User: Which surface does this antibody Fv cover on its target, a DUF2283 domain-containing protein from Bacillota?

Target: MIIVEKNEGVKINYSVDGTKLTLNDEMTLDLGKYERDFPVHIDICTNKFGFLSFGLSEKYVAQIDIPAREYQEVQNGTDEEGNPKIEMVPVAFDMDKVKLTLWSLEG

Starting design: VH: QVQLVQSGAEVKKPGSSVKVSCKASGGTFTDYAMHWVRQAPGQGLEWMGIIIPSLFAVYYNQRFKGRVTITADESTSTAYMELSSLRSEDTAVYYCARNRTPDPTKNVAGVWGQGTLVTVSS VL: DIVMTQTPLSLSVTPGQPASISCRSSQSIEDDDGTQYLHWYLQKPGQSPQLLIYEASNRESGVPDRFSGSGSGTDFTLKISRVEAEDVGVYYCMQGASPPSTFGQGTKLEIK

Predicted starting complex, target first:
Amino acid sequence: MIIVEKNEGVKINYSVDGTKLTLNDEMTLDLGKYERDFPVHIDICTNKFGFLSFGLSEKYVAQIDIPAREYQEVQNGTDEEGNPKIEMVPVAFDMDKVKLTLWSLEG
Amino acid sequence: QVQLVQSGAEVKKPGSSVKVSCKASGGTFTDYAMHWVRQAPGQGLEWMGIIIPSLFAVYYNQRFKGRVTITADESTSTAYMELSSLRSEDTAVYYCARNRTPDPTKNVAGVWGQGTLVTVSS
Amino acid sequence: DIVMTQTPLSLSVTPGQPASISCRSSQSIEDDDGTQYLHWYLQKPGQSPQLLIYEASNRESGVPDRFSGSGSGTDFTLKISRVEAEDVGVYYCMQGASPPSTFGQGTKLEIK
Repeated sequence: MIIVEKNEGVKINYSVDGTKLTLNDEMTLDLGKYERDFPVHIDICTNKFGFLSFGLSEKYVAQIDIPAREYQEVQNGTDEEGNPKIEMVPVAFDMDKVKLTLWSLEG
Repeated sequence: QVQLVQSGAEVKKPGSSVKVSCKASGGTFTDYAMHWVRQAPGQGLEWMGIIIPSLFAVYYNQRFKGRVTITADESTSTAYMELSSLRSEDTAVYYCARNRTPDPTKNVAGVWGQGTLVTVSS
Repeated sequence: DIVMTQTPLSLSVTPGQPASISCRSSQSIEDDDGTQYLHWYLQKPGQSPQLLIYEASNRESGVPDRFSGSGSGTDFTLKISRVEAEDVGVYYCMQGASPPSTFGQGTKLEIK
């Protein structure tokens, strides 16, 4: 996971286990389930009650950027003329390509 | 009509783990968040966490300090709560409850399961 | 955590008489649109909790109209206009505004 600190100050605690990101030992997101054929952006904010929520709200806490799903060519046999049959298969989700941007909790 | 049917009562030794299941029938499983709440004998209700399938997210009560794991299997419409490193004070009835609406910002436990008694004794 | 405080903790009522239960939150649970994230539950003896009132004043489907909820901000009330034998159990308030969601201590309602 690529970590970026947006500003100076104390940031939310986080942990990573496989494809799962846990914020503040409270909120766990399965980031592998978010992968699409296009880039995905997730904003994590707090609302007025201090609840971690998705989308724009009172105060940014974290942002997550997941790159578009990649595909690779794989030969799946041959056609009737002896040419390779090429199939496009998805590359497995790679947590190391996911960017986590952290914001100061001060503010 | 949604119904929540929980797994049966369990007797566990200290230091072990328990996994309680909650099967939903009637209605869409993935549209609604699922709460987990426990009640020790003669005591009040204690909220343990919520799984929000539409957001692929789980929110935990920090009181359990990572001992709780809440999961779901969408193919079987079943939610699970696993509590590890069991202690005698974990003896309680464990409830699942479906959120009243699909809106994950409105946390209202609506329909409740029948409860699962977990007894932790040596 | 938002602390929910119920009063009284125990209530003994003659059938047909009114009952009133108070719930106070340690901070406001009102949203900007006026929504009150306060809910009331009844746990009858040997049963799971059941939702009575959601968002302070909305009666859940199938709940008798003798039950009503009111209040805003930090102070909330559940009223039973005429207590019946089937109303026996423990009443809980709950806040859904800020995790962890929290319950009041409960109010045990008994028939005299």

Expert: It covers a strand edge at target E26 to D30, helix residues K33 and Y34, and an aromatic patch of F49, F51 and F54. Heavy CDR-H2 pairs with the strand through backbone hydrogen bonds, while the light chain meets K48, F49 and F51. Numbering runs sequentially along each chain. All structures and binding effects here are computed predictions, not experimental findings.

User: What does heavy V58N/Y59D do?

Expert: Predicted binding is far weaker. Heavy V58 pairs with the backbone of target T28, and heavy Y59 rests against M27 and F51. The mutant cannot be placed reliably. Polar replacements may suit this greasy site poorly, but their effects cannot be separated. The start remains the working design.

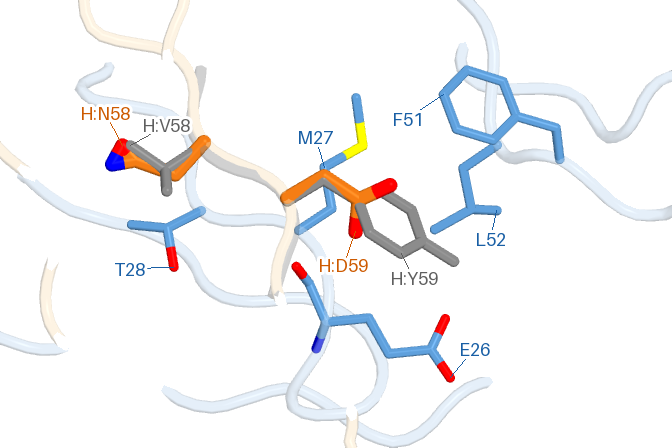
Heavy V58N/Y59D is laid onto the earlier pose near target M27, T28 and F51, with old side chains gray, new ones orange and target residues blue. Only one of the repeated predictions is pictured each time, with dashes for its possible hydrogen bonds; a bond that most other predictions lack is treated as absent in the text.

User: And heavy F56W with light S98Y?

Expert: This mutant is predicted to bind much more weakly. Heavy F56 lies against target K33 and Y34 and pairs with the D30 backbone, while light S98 grazes F49. Both edits add bulk, so crowding is plausible, though the new pose is too uncertain to tell.

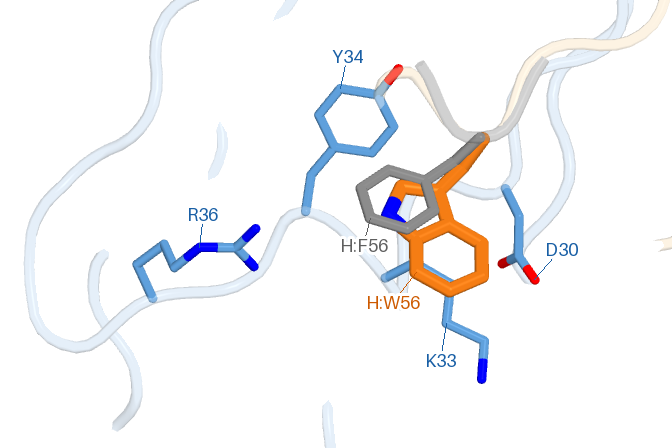
Heavy F56W is shown with target D30, K33 and Y34.

User: What about light S28F/P99L?

Expert: Predicted binding is reduced. Light S28 only brushes target F49, whereas light P99 sits against F51. Losing proline's rigid ring could loosen CDR-L3, but no dependable pose emerges, and either edit could be responsible.

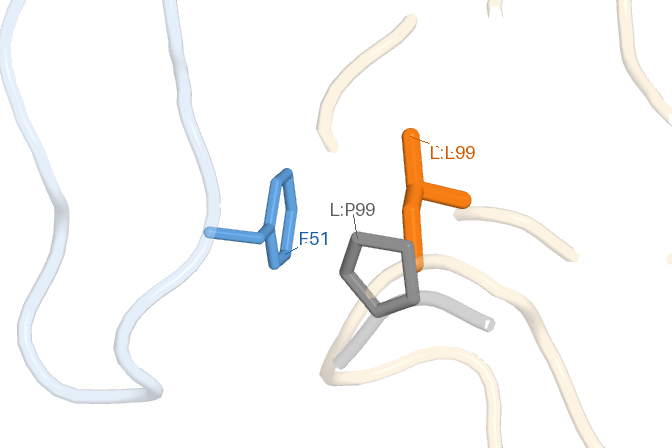
Light P99L appears beside target F51.

User: How does light I29W/D31W fare?

Expert: It is computed to be unfavorable. Light I29 skims target F49, but W29 finds no lasting partner. Light W31 keeps the aspartate's contact with F49 and adds K48. Meanwhile, light D32 loses its salt bridge to K48 and its proximity to the like-charged target E58, and light Y37 leaves F49. The large rings seem to displace useful neighbors.

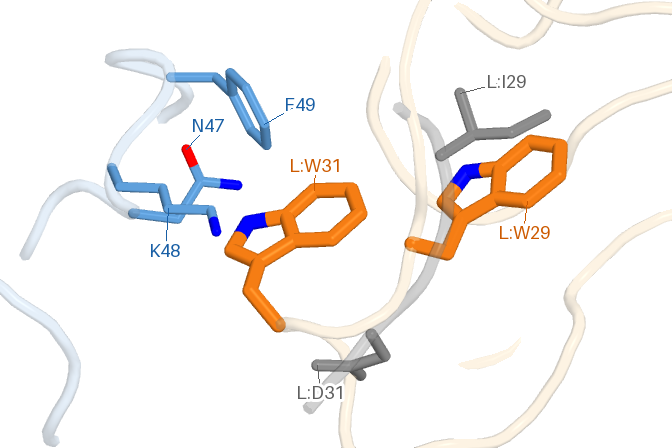
Light I29W/D31W is shown with target N47, K48 and F49.

User: What happens with heavy N107F?

Expert: Predicted binding is much stronger, and this mutant becomes the working design. In CDR-H3, heavy N107 hardly reaches target F51, and F107 has no persistent target contact, so the contacts do not explain the gain.

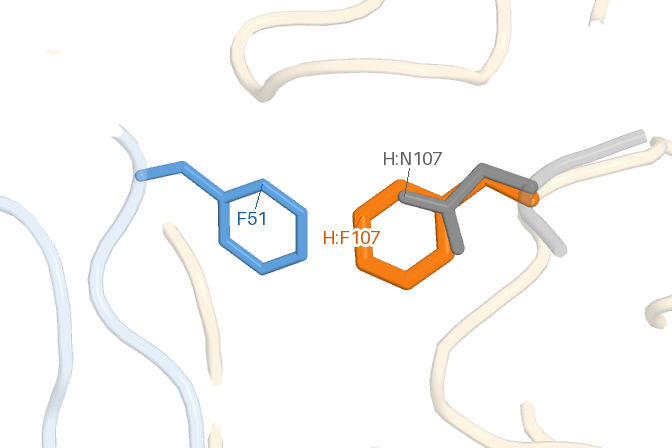
Heavy N107F is drawn with target F51.

User: And heavy F56D?

Expert: The edit is predicted to diminish binding. Aspartate still meets target K33 and Y34, but the backbone hydrogen bond with D30 disappears. An aromatic ring probably covers the lysine's hydrocarbon stem and the tyrosine better, and a carboxylate may be unwelcome near D30.

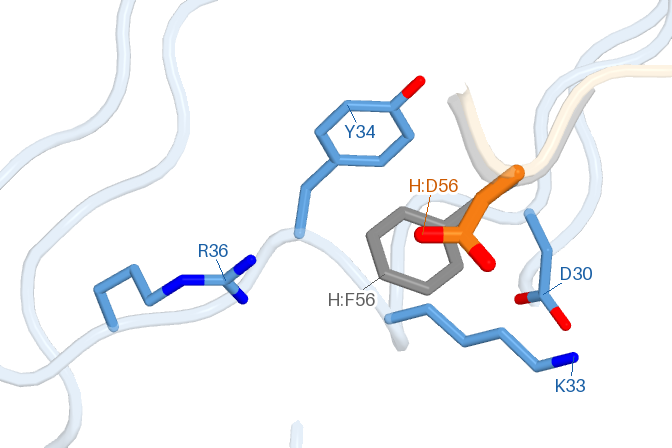
Heavy F56D appears with target D30, K33 and Y34.

User: What about heavy F56Y with light P99T?

Expert: Predicted binding is improved, and both edits join the working design. Heavy Y56 preserves phenylalanine's contacts with target D30, K33 and Y34. Light T99 stays against F51 and adds a hydrogen bond to E26, while light S98 gains one to the F49 backbone. The pair adds polar interactions without giving up packing, though neither edit can take the credit alone.

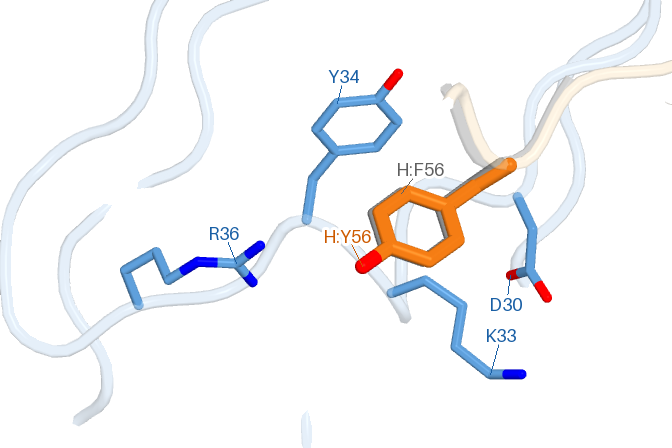
Heavy F56Y is shown beside target D30, K33 and Y34.

User: How does heavy T28S/L55Y compare?

Expert: Predicted binding is essentially unchanged, so neither edit is kept. Heavy position 28 does not engage the target with either residue. Heavy Y55, like leucine, leans on target F54 and hydrogen-bonds through its backbone to Y34. Heavy F107 now settles against F51, with no net benefit.

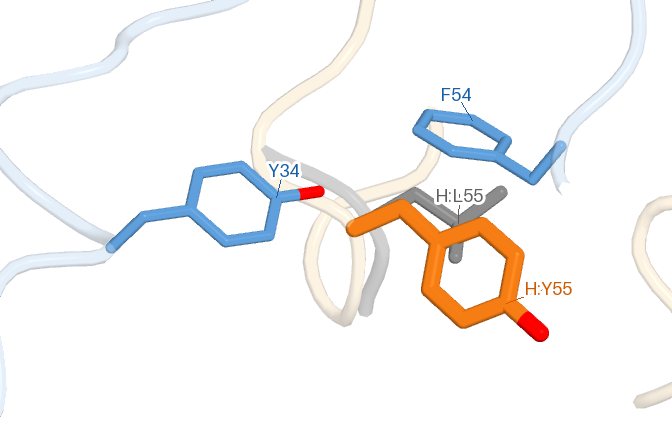
Heavy L55Y is drawn with target Y34 and F54.

User: And heavy A57S with light S98E?

Expert: Together they are computed to be strongly unfavorable. Heavy position 57 touches target F54 either way. Light E98 loses serine's hydrogen bond to the F49 backbone and only grazes F49 and F51. Light D31 also leaves F49, although heavy F107 reaches F51. Added charge or polarity beside these rings may be costly, but the edits' shares are unknown.

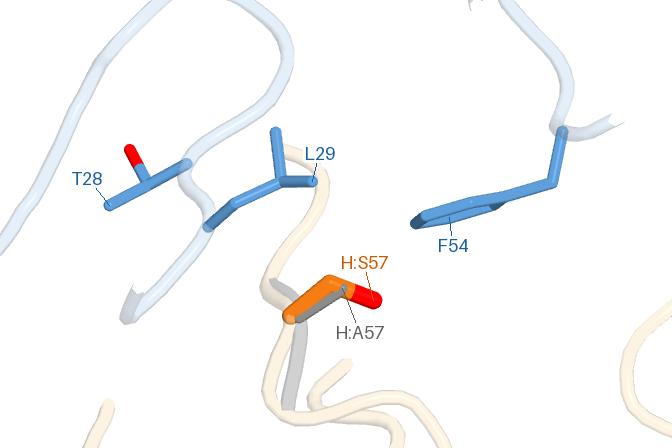
Heavy A57S appears with target T28, L29 and F54.

User: What does heavy K106R do?

Expert: Predicted binding stays about level. Neither positively charged side chain holds a contact with the target from this CDR-H3 position, and the working design keeps lysine.

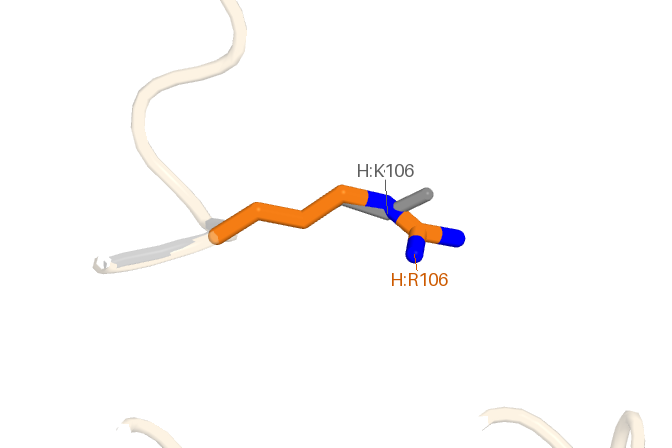
Heavy K106R is shown with no target residue near enough to draw.

User: What about heavy V58Y/Y59L?

Expert: The mutant is predicted to bind far more weakly. Heavy Y58 keeps the backbone pairing with target T28 and also presses against it. In the working design, heavy Y59 spans M27, F51 and L52 and hydrogen-bonds to the L52 backbone; leucine retains only M27. The hydrogen bonds from light S98 and T99 to the target also vanish. Losing tyrosine's reach may matter, though either edit could contribute.

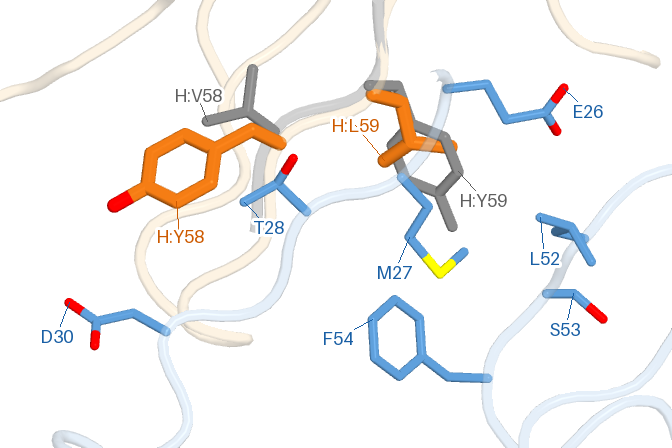
Heavy V58Y/Y59L is drawn with target M27, T28 and L52.

User: And heavy I52L?

Expert: It is computed to be roughly neutral and is not carried forward. Neither isomer makes a lasting target contact from this part of CDR-H2.

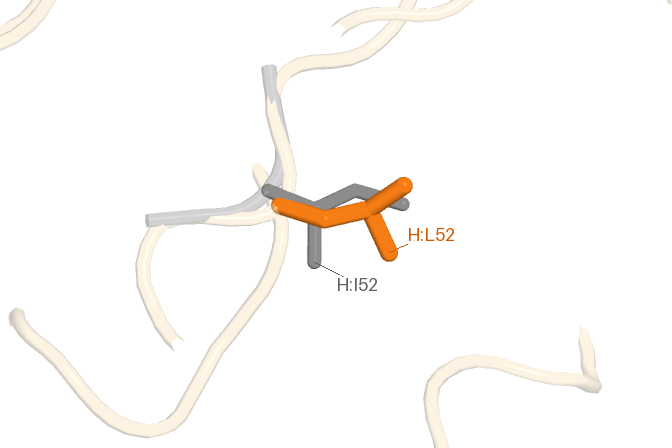
Heavy I52L appears without target residues, as none lies close enough.

User: How does light T99A fare?

Expert: Predicted binding is about the same, and threonine stays. Alanine still touches target F51, but the hydrogen bond to E26 goes, as does the one from light S98 to F49. Those bonds therefore seem to contribute little. This hints that heavy F56Y matters in the earlier pair, although simply replacing the proline could also help.

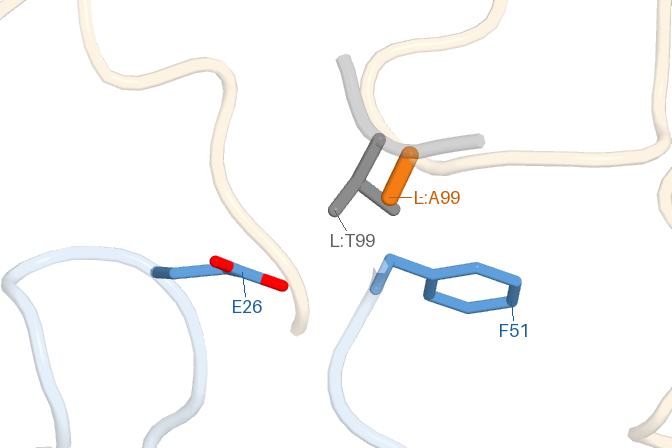
Light T99A is shown with target E26 and F51.

User: What about heavy Y56R with light D31W?

Expert: Predicted binding is sharply reduced. The edits remove the ring against target K33 and Y34 and enlarge a small residue beside F49. Arginine might be repelled by K33, and light D31W also occurs in an earlier unfavorable mutant, but without a trustworthy pose the cause stays open.

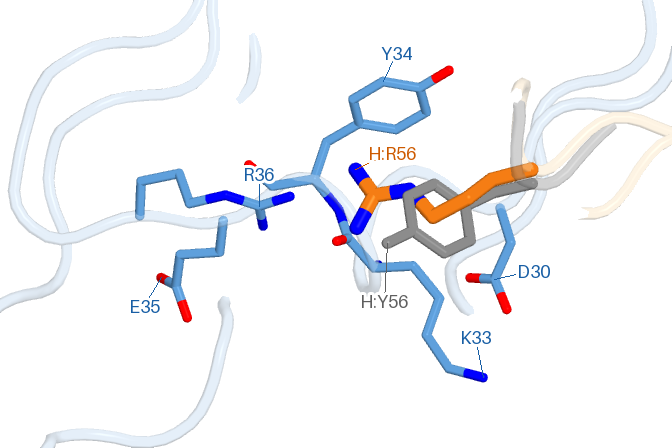
Heavy Y56R is laid onto the earlier pose near target D30, K33, Y34 and R36.

User: And heavy Y59V?

Expert: This edit is predicted to diminish binding. Valine touches target M27 but gives up F51, L52 and the hydrogen bond to the L52 backbone. Light D31 loses its contact with F49, and light S98 its hydrogen bond there. As with leucine, a shorter side chain lacking the hydroxyl seems unable to span this site.

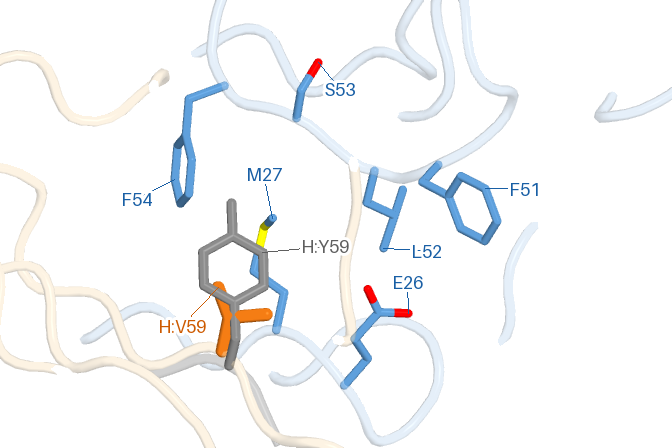
Heavy Y59V appears with target M27, F51 and L52.

User: What does heavy V58L do?

Expert: Predicted binding is far weaker. Leucine keeps the backbone pairing with target T28 and adds packing against it, so the contacts do not account for the drop. Compact, beta-branched valine may hold the paired strand in shape, which would also fit the mutants carrying asparagine or tyrosine here.

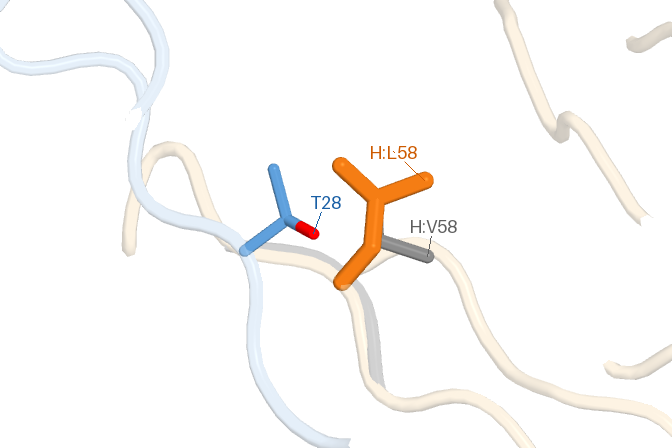
Heavy V58L is drawn beside target T28.

User: Which design comes out best overall?

Expert: The one carrying heavy F56Y/N107F and light P99T. It is predicted to bind much more tightly than the start, with moderate confidence in the modelled interface.

Final design: VH: QVQLVQSGAEVKKPGSSVKVSCKASGGTFTDYAMHWVRQAPGQGLEWMGIIIPSLYAVYYNQRFKGRVTITADESTSTAYMELSSLRSEDTAVYYCARNRTPDPTKFVAGVWGQGTLVTVSS VL: DIVMTQTPLSLSVTPGQPASISCRSSQSIEDDDGTQYLHWYLQKPGQSPQLLIYEASNRESGVPDRFSGSGSGTDFTLKISRVEAEDVGVYYCMQGASTPSTFGQGTKLEIK

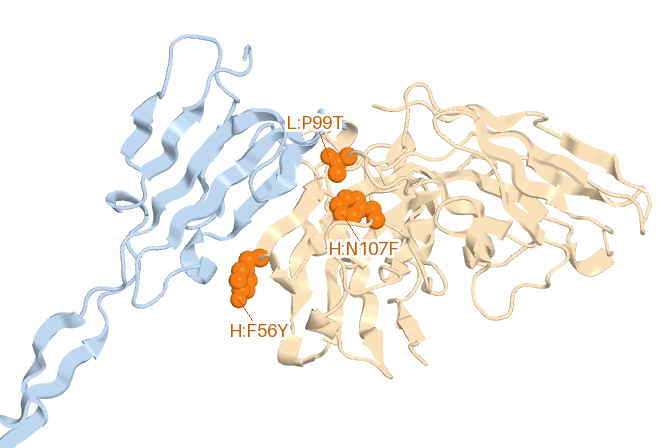
The whole final complex shows the target in pale blue and the binder in pale orange, with side chains that differ from the start as orange spheres.

User: So what does this target want from a binder?

Expert: The predictions favor backbone pairing of heavy positions 56, 58 and 60 with target D30, T28 and E26. Along that stretch, they favor tyrosine or phenylalanine at heavy 56 against target K33 and Y34, valine at heavy 58, and tyrosine at heavy 59 reaching across M27, F51 and L52. Phenylalanine at heavy 107 gives the clearest predicted gain, for reasons the contacts leave open.

On the light chain, they favor keeping D32 by target K48, and D31, Y37, A97 and S98 around target F49, with a small threonine or alanine at light 99 against F51. They argue against aspartate at heavy 56, enlarging heavy 58 and shortening heavy 59. Bulky replacements near target F49 and glutamate at light 98 also look best avoided, though that evidence comes only from combined edits.